Designing a minibinder for a Trichoderma 2EXR domain protein

The target is a 2EXR domain-containing protein from the fungus Trichoderma gamsii, and the sequence used may be just one domain of it. Its site combines a hydrophobic helix, a strand with its adjoining loop, and a polar patch.

The target sequence is: MKNFCKLPSELRSQIWLLTIDPHRTVQVRFKFVLLPDLSDGADFFEAIWDAPPALVYATSPTPVPAALHTCREARHVVAQKYERAFTGGTEPRYVWVNFDLDTISIGKSRFTWMGPEAPRIRWLKFAREMSSHYISDEQPQLRMFTNLDELTIVRHDAETSWDDSDELLYWPCPTERVWFINAETDEKISWAENQRRCDKQWETFVAQNEARGSE

The starting binder, 66 residues long, is: GGRALTEEELVRALRLLARVFKQAEKDGDRATRAKAYELIVVVESMLEDFLTEEEIQQVHDEVEAE

Folding the sequences together gives this model.
Amino acid sequence: MKNFCKLPSELRSQIWLLTIDPHRTVQVRFKFVLLPDLSDGADFFEAIWDAPPALVYATSPTPVPAALHTCREARHVVAQKYERAFTGGTEPRYVWVNFDLDTISIGKSRFTWMGPEAPRIRWLKFAREMSSHYISDEQPQLRMFTNLDELTIVRHDAETSWDDSDELLYWPCPTERVWFINAETDEKISWAENQRRCDKQWETFVAQNEARGSE
Amino acid sequence: GGRALTEEELVRALRLLARVFKQAEKDGDRATRAKAYELIVVVESMLEDFLTEEEIQQVHDEVEAE
């Protein structure tokens, strides 16, 4: 746009604000170090069992909004929409986040590593395989997400592993706002569709057993 | 002081932690299970510089097959 600099500042600011991705997914990763350093001859497994590694910083492979690095005007306008988050490690590093727009994707990271950011997250995405550990130990921690509007789970197991018929699963938001992504195919389905598929598989199983039993 | 950690040391630790997790789950030892899980996630974070997600999953699959 060869005449951009000639526009009134109000119009230039509106153009910069239109560069904001309203549906950005921010991947958050956490880095750890063993403290103290491992001495020669010491066994790493034994060392971490006795003294777990310490969180150093959070980082993200997700590109920062381009306006933050384009020019002073762009940065000034757009930076007002973002904040430096996930600052809880020992180093002064952070991730640029807009908690009103961004989905926070944490992969297999522990829910407790979200720290003071947990009650600010509106859209959460995490990766899990179902287990008794998830049911009894992890999902109570989901209560820390007190502002959650939507949850997406990247499942690394079968749809039936997430069958909610016995109502043992805790959801930190209404199930109408819960989604599953198949880690292998990237297919995204709602909780309701996942539950319908679980019910259908059960009906098929029952029908097969009735046919065998009627012999 | 100290020494640099190797990929081999991290993978060995991951494998041992996965075995501890599996045995603790079988035994109903929730404290040990929780500790092992915490360390699994930390060690997997350390392995991100060395292994793909598929290679990390292969370690878990091998332990499950034992």

All structures and outcomes here are computed predictions, not laboratory measurements.

The binder's first helix lies against target Phe44, Phe45 and Trp49. Its second runs from the polar patch around target Asp137, past Trp49, Arg110 and Trp113, to the strand at Phe30 to Val33. Each trial mutates the best binder so far, called the template.

How should a variant with Arg3Trp and Ala36Phe rank against the template in predicted binding? Far below it. In the binder's opening loop, Trp3 still touches target Leu38 but loses arginine's hydrogen bonds. Phe36 meets target Trp49, as alanine did, while binder Leu17 and Val20 lose that ring, which suggests crowding.

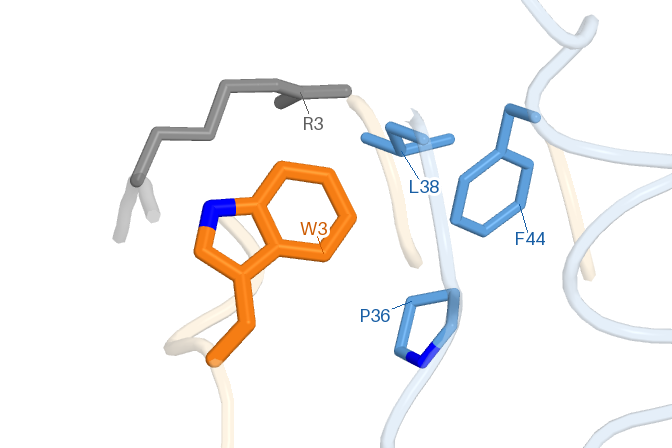
Arg3Trp near target Pro36, Leu38 and Phe44, with the old binder laid onto the new pose, the old side chain gray, the new one orange and target residues blue. Here and below, any dashes link polar atoms that lie close in one sampled model; the discussion ignores those that don't recur across predictions.

Is predicted binding better after Arg3Gln, Val42Gln and Met46Tyr? No, it is far worse. Gln3 shifts its backbone bond from target Leu38 to Pro36, and Gln42 loses target Pro53. Tyr46 only grazes the strand where methionine rested on target Phe32 and Val33, so poorer packing may contribute.

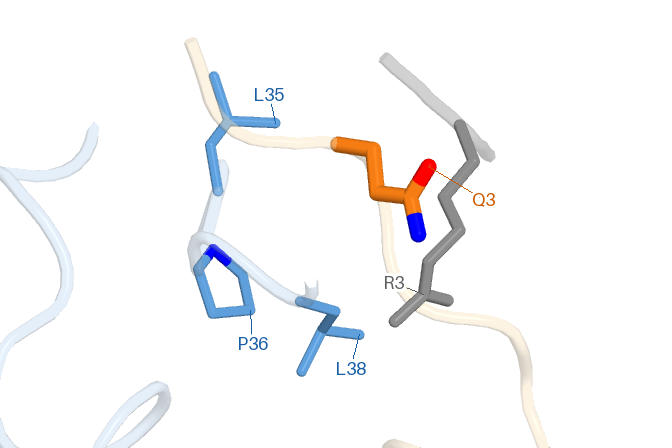
Arg3Gln near target Leu35, Pro36 and Leu38, with the old binder laid onto the new pose.

Which way does modelled binding move with Gly2Pro and Ala34Arg? Upward. Pro2 settles against target Leu35 and Asp37, perhaps stiffening the binder's loop. On the second helix, Arg34 forms a salt bridge with target Asp137, which alanine hardly reached. Either could help, and both enter the template.

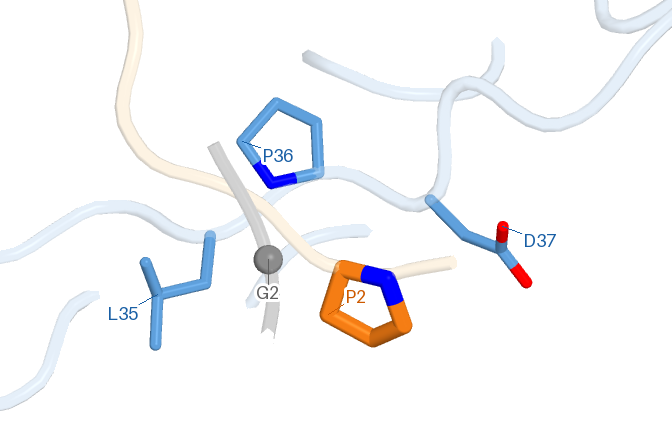
Gly2Pro near target Leu35, Pro36 and Asp37, with the old binder laid onto the new pose.

Where do Arg33Ser and Lys35Gly place the binder in predicted binding? Far below the template. Short Ser33 loses arginine's hydrogen bonds to target Ser132 and Ser136 and its salt bridge to Asp137. Gly35 gives up lysine's hold on the ring and backbone of target Trp49.

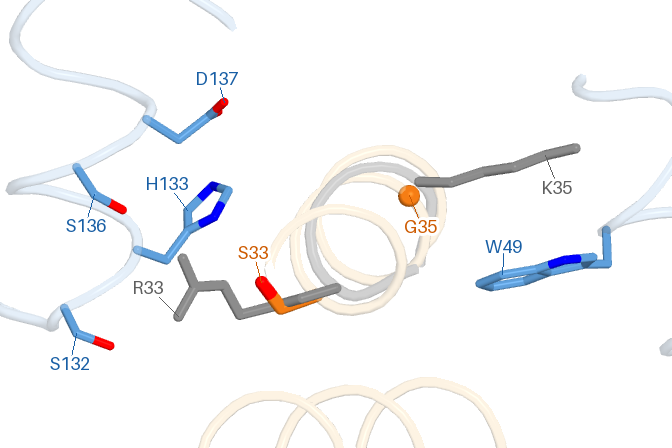
Arg33Ser and Lys35Gly with target Trp49, Ser132, His133, Ser136 and Asp137.

Do Ala4Leu, Glu9Leu and Val41Gln improve expected binding? No, it is much worse. Leu4 finds no stable partner, Leu9 keeps target Phe44, and Gln41 stays against target Arg110 and Trp113. The binder's opening loop loses its hold on target Leu35, Pro36 and Leu38, a possible cause.

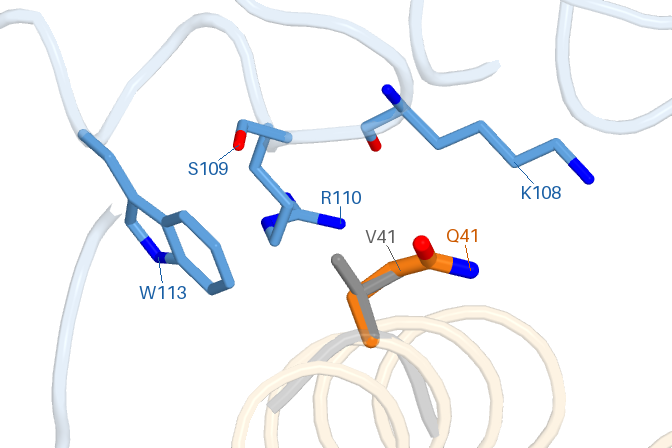
Val41Gln beside target Arg110 and Trp113.

In which direction do Arg12Met, Val20Ala and Glu38Leu take predicted binding? Downward. Met12 and Leu38 keep their respective target partners, Phe44 and Arg110. The smaller Ala20 retains target Phe45 but no longer reaches Trp49, which may leave the hydrophobic helix less covered.

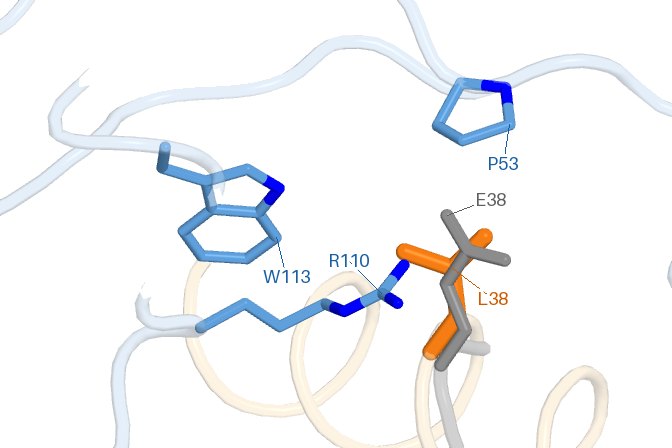
Glu38Leu near target Pro53, Arg110 and Trp113.

How does a variant with Glu38Gln, Ser45Thr and Met46Gln rank in modelled binding? Above the template. Gln38 stays against target Arg110. Where serine made only slight contact, Thr45 nestles against target Phe30, Lys31 and Trp113 and hydrogen-bonds to the Phe32 backbone. Gln46 lies along target Phe32 and Val33 and bonds to the Leu34 backbone. Pairing with exposed backbone while covering nonpolar side chains plausibly explains the gain, and all three mutations carry forward.

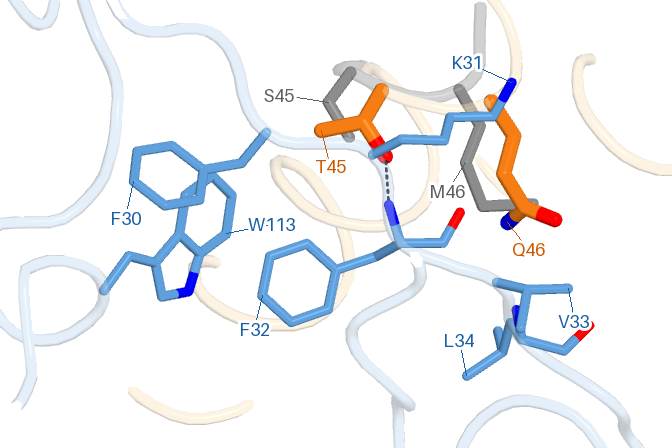
Met46Gln and Ser45Thr with target Phe30 to Leu34 and Trp113.

Is binding predicted to improve after Arg34Lys and Leu39Pro? No, it worsens. Lys34 only brushes target Asp137, as arginine does in this template. Pro39 loses leucine's contact with target Trp49, and a proline may also distort the second helix.

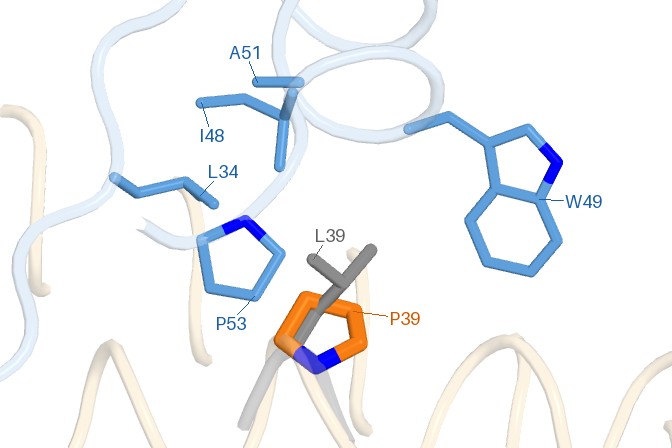
Leu39Pro near target Ile48, Trp49 and Pro53.

Which way does computed binding go with Leu17Tyr and Arg30Gln? Down. Tyr17 keeps target Ile48 and Trp49, adding Leu34 and a bond to the Ile48 backbone, but binder Leu5 and Ala13 lose Ile48. Gln30 drops arginine's faint contact with target Ser136 and Asp137, along with a potentially useful positive charge.

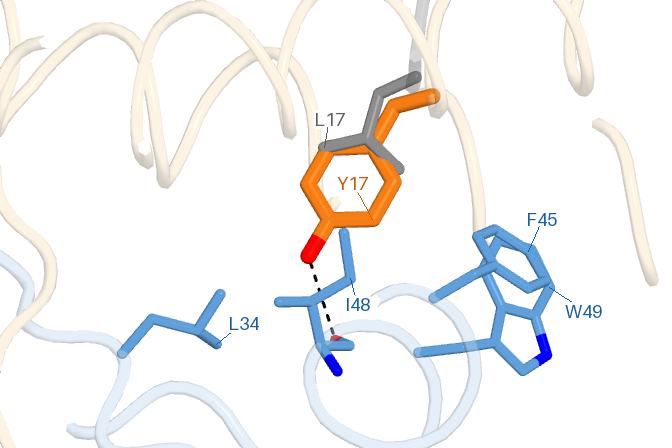
Leu17Tyr among target Leu34, Phe45, Ile48 and Trp49.

Where does a variant with Glu25Gln and Lys35Arg stand in predicted binding? Below the template. Gln25 preserves the hydrogen bond to target Ser132, and Arg35 keeps target Trp49 while adding a bond to the Ala51 backbone. These contacts do not explain the decline.

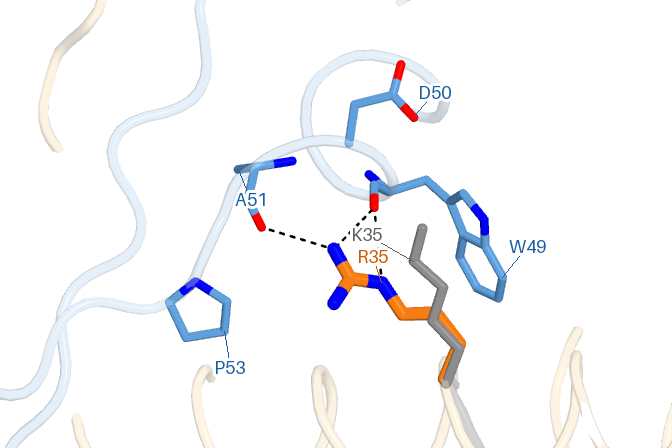
Lys35Arg near target Trp49, Asp50 and Ala51.

Is modelled binding better after Arg12Tyr and Leu16Val? No, it is about unchanged, so the template stays. Tyr12 rests on target Phe44, as arginine did. Val16 keeps target Phe45 but loses Phe44, which binder Leu5 picks up, perhaps compensating.

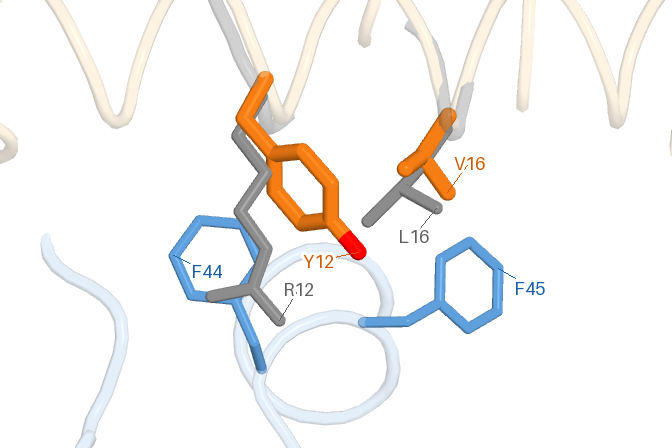
Leu16Val and Arg12Tyr beside target Phe44 and Phe45.

Which direction does expected binding take with Ala13Trp, Tyr37Leu and Asp49Glu? Steeply downward. Trp13 adds target Phe45 to alanine's Phe44 and Ile48, but binder Arg12 and Leu16 lose Phe44, as if pushed away. Leu37 keeps target His133 and loses Glu138, while Glu49 preserves the salt bridge to target Lys31.

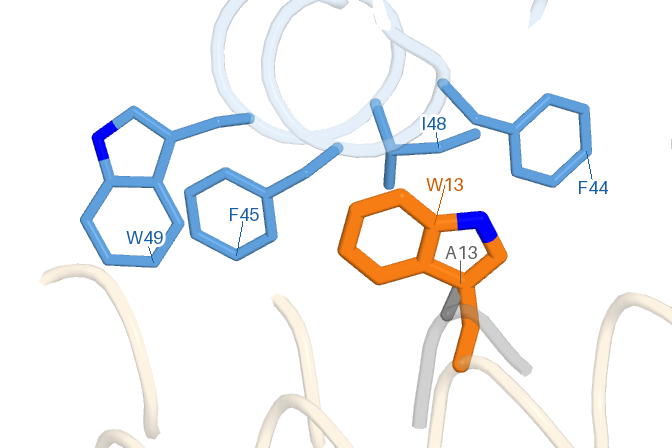
Ala13Trp among target Phe44, Phe45, Ile48 and Trp49.

How should a variant with Arg33Lys and Leu39Gly rank in predicted binding? Far below the template. Lys33 keeps the charge yet only grazes target Ser132, probably because an amine cannot spread hydrogen bonds as arginine's guanidinium does. Gly39 has no side chain to offer target Trp49.

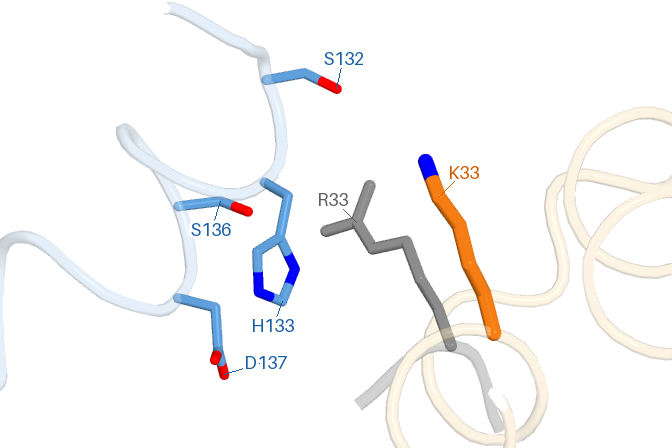
Arg33Lys near target Ser132, His133, Ser136 and Asp137.

Does computed binding improve after Ala13Phe and Gln46Tyr? No, it is far worse. Phe13 adds target Phe45, and Tyr46 keeps glutamine's contacts while adding a bond to the target's Phe32 backbone. However, binder Leu17 loses target Ile48 and Thr45 loses target Phe30, hinting that the rings displace their neighbours.

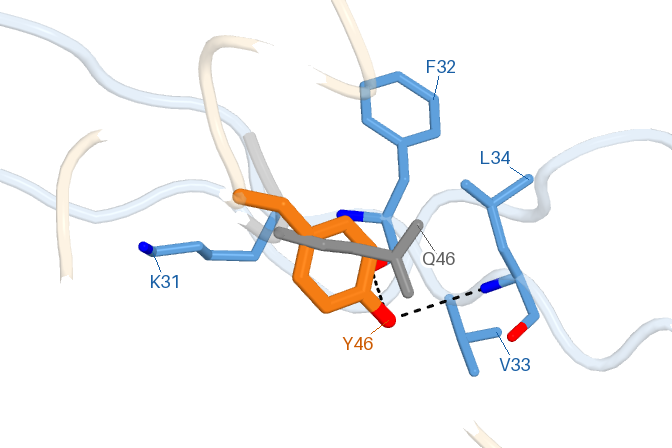
Gln46Tyr along target Lys31, Phe32, Val33 and Leu34.

Which way does predicted binding move with Leu17Phe and Lys35Arg? Hardly at all, and the template stays. Phe17 adds target Leu34 and Phe45, while binder Ala13 loses target Phe44 and Ile48. Arg35 again bonds to target Ala51. This casts suspicion on Glu25Gln for the earlier decline, unless Phe17 offsets a cost of Arg35.

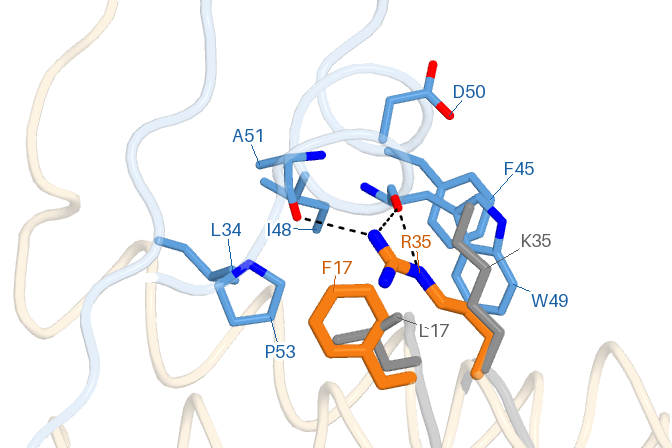
Leu17Phe and Lys35Arg with target Leu34, Phe45, Ile48, Trp49 and Ala51.

Where do Leu17Trp and Arg30Asn rank the binder in modelled binding? Below the template. Trp17 gains target Phe45, but binder Ala13 loses target Ile48 and Val20 loses target Trp49. Asn30 leaves the polar patch. Since phenylalanine at 17 seems tolerated, either the larger ring or the missing arginine could be responsible.

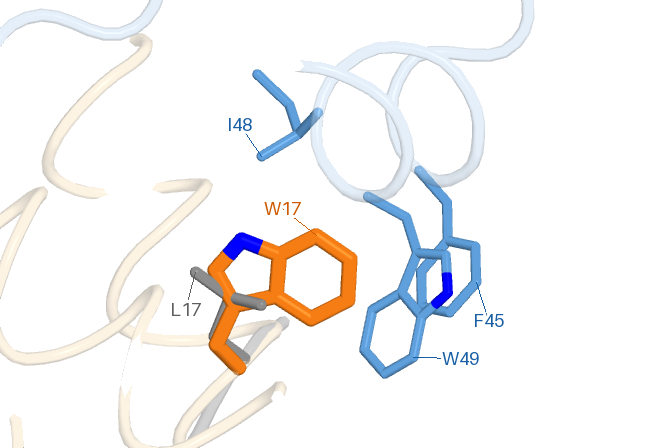
Leu17Trp against target Phe45, Ile48 and Trp49.

Is expected binding better after Arg12Asn, Arg33Lys and Gln46Gly? No, it is much worse. Asn12 still meets target Phe44, but Lys33 again loses arginine's polar network. Gly46 surrenders the packing against target Phe32 and Val33 and the bond to Leu34, so both ends of the second helix appear loosened.

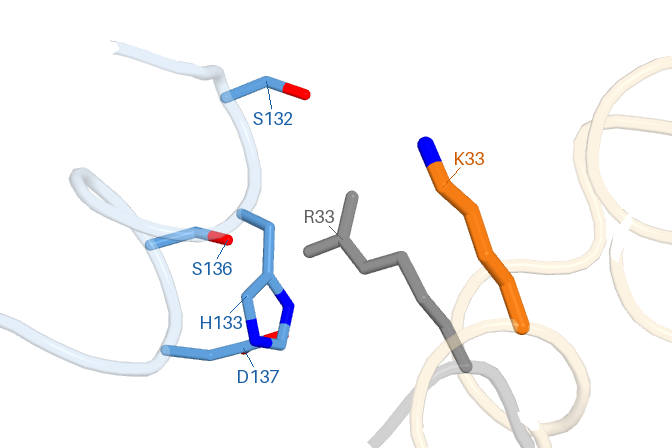
Arg33Lys with target Ser132, His133, Ser136 and Asp137.

In which direction does predicted binding move with Phe21Lys and Val41Ala? Upward, and both mutations are kept. Lys21, on the first helix, gives up phenylalanine's contact with target His133, while Ala41 still touches target Arg110 and Trp113. Alanine may fit more easily and favors helices, but no new contact explains the gain.

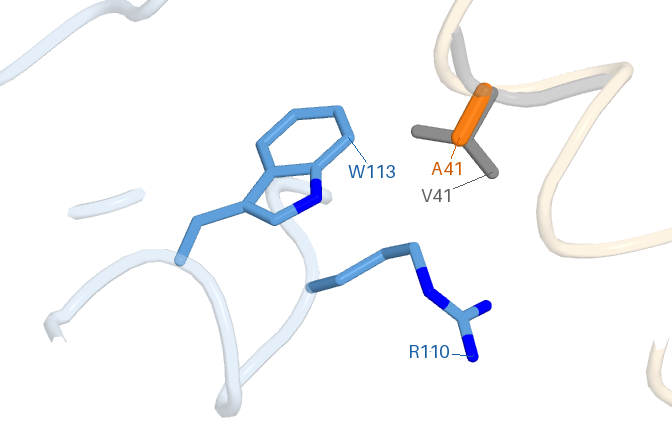
Val41Ala beside target Arg110 and Trp113.

That variant is the overall best, carrying Gly2Pro, Phe21Lys, Ala34Arg, Glu38Gln, Val41Ala, Ser45Thr and Met46Gln. It is predicted to bind far better than the start, with a confidently modelled interface.

Its sequence is: GPRALTEEELVRALRLLARVKKQAEKDGDRATRRKAYQLIAVVETQLEDFLTEEEIQQVHDEVEAE

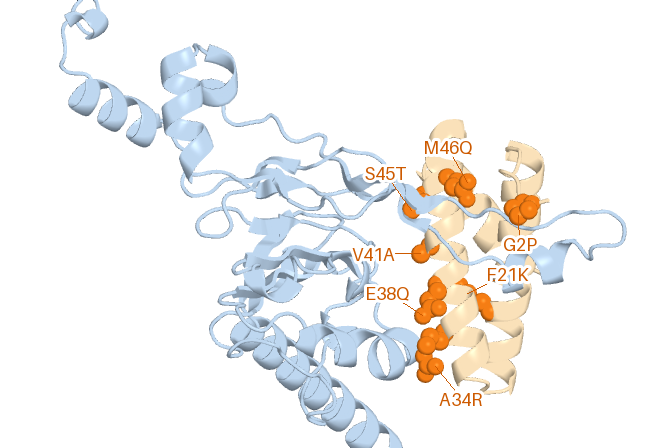
The final complex, with the target pale blue, the binder pale orange and side chains that differ from the start as orange spheres.

What does this target want from a binder? Because mutations always come in groups, each preference is an inference. Against target Phe44, Phe45, Ile48 and Trp49, the predictions favor a snug nonpolar face of binder Ala13, Leu16, Leu17, Val20, Ala36 and Leu39, with a long basic side chain at 35. At the polar patch they favor arginine, above all binder Arg33, with Arg30 and Arg34 near target Asp137.

Along the target's strand, the predictions favor binder Thr45 and Gln46, which both pack and hydrogen-bond to backbone, with Val42 alongside and Asp49 facing target Lys31. Binder Pro2 suits the target's loop, and a small residue at 41 suits target Arg110 and Trp113. They disfavor aromatic rings at binder positions 13 and 46, and possibly 36, any tested replacement of Arg33, and glycine or proline at contact positions in the second helix.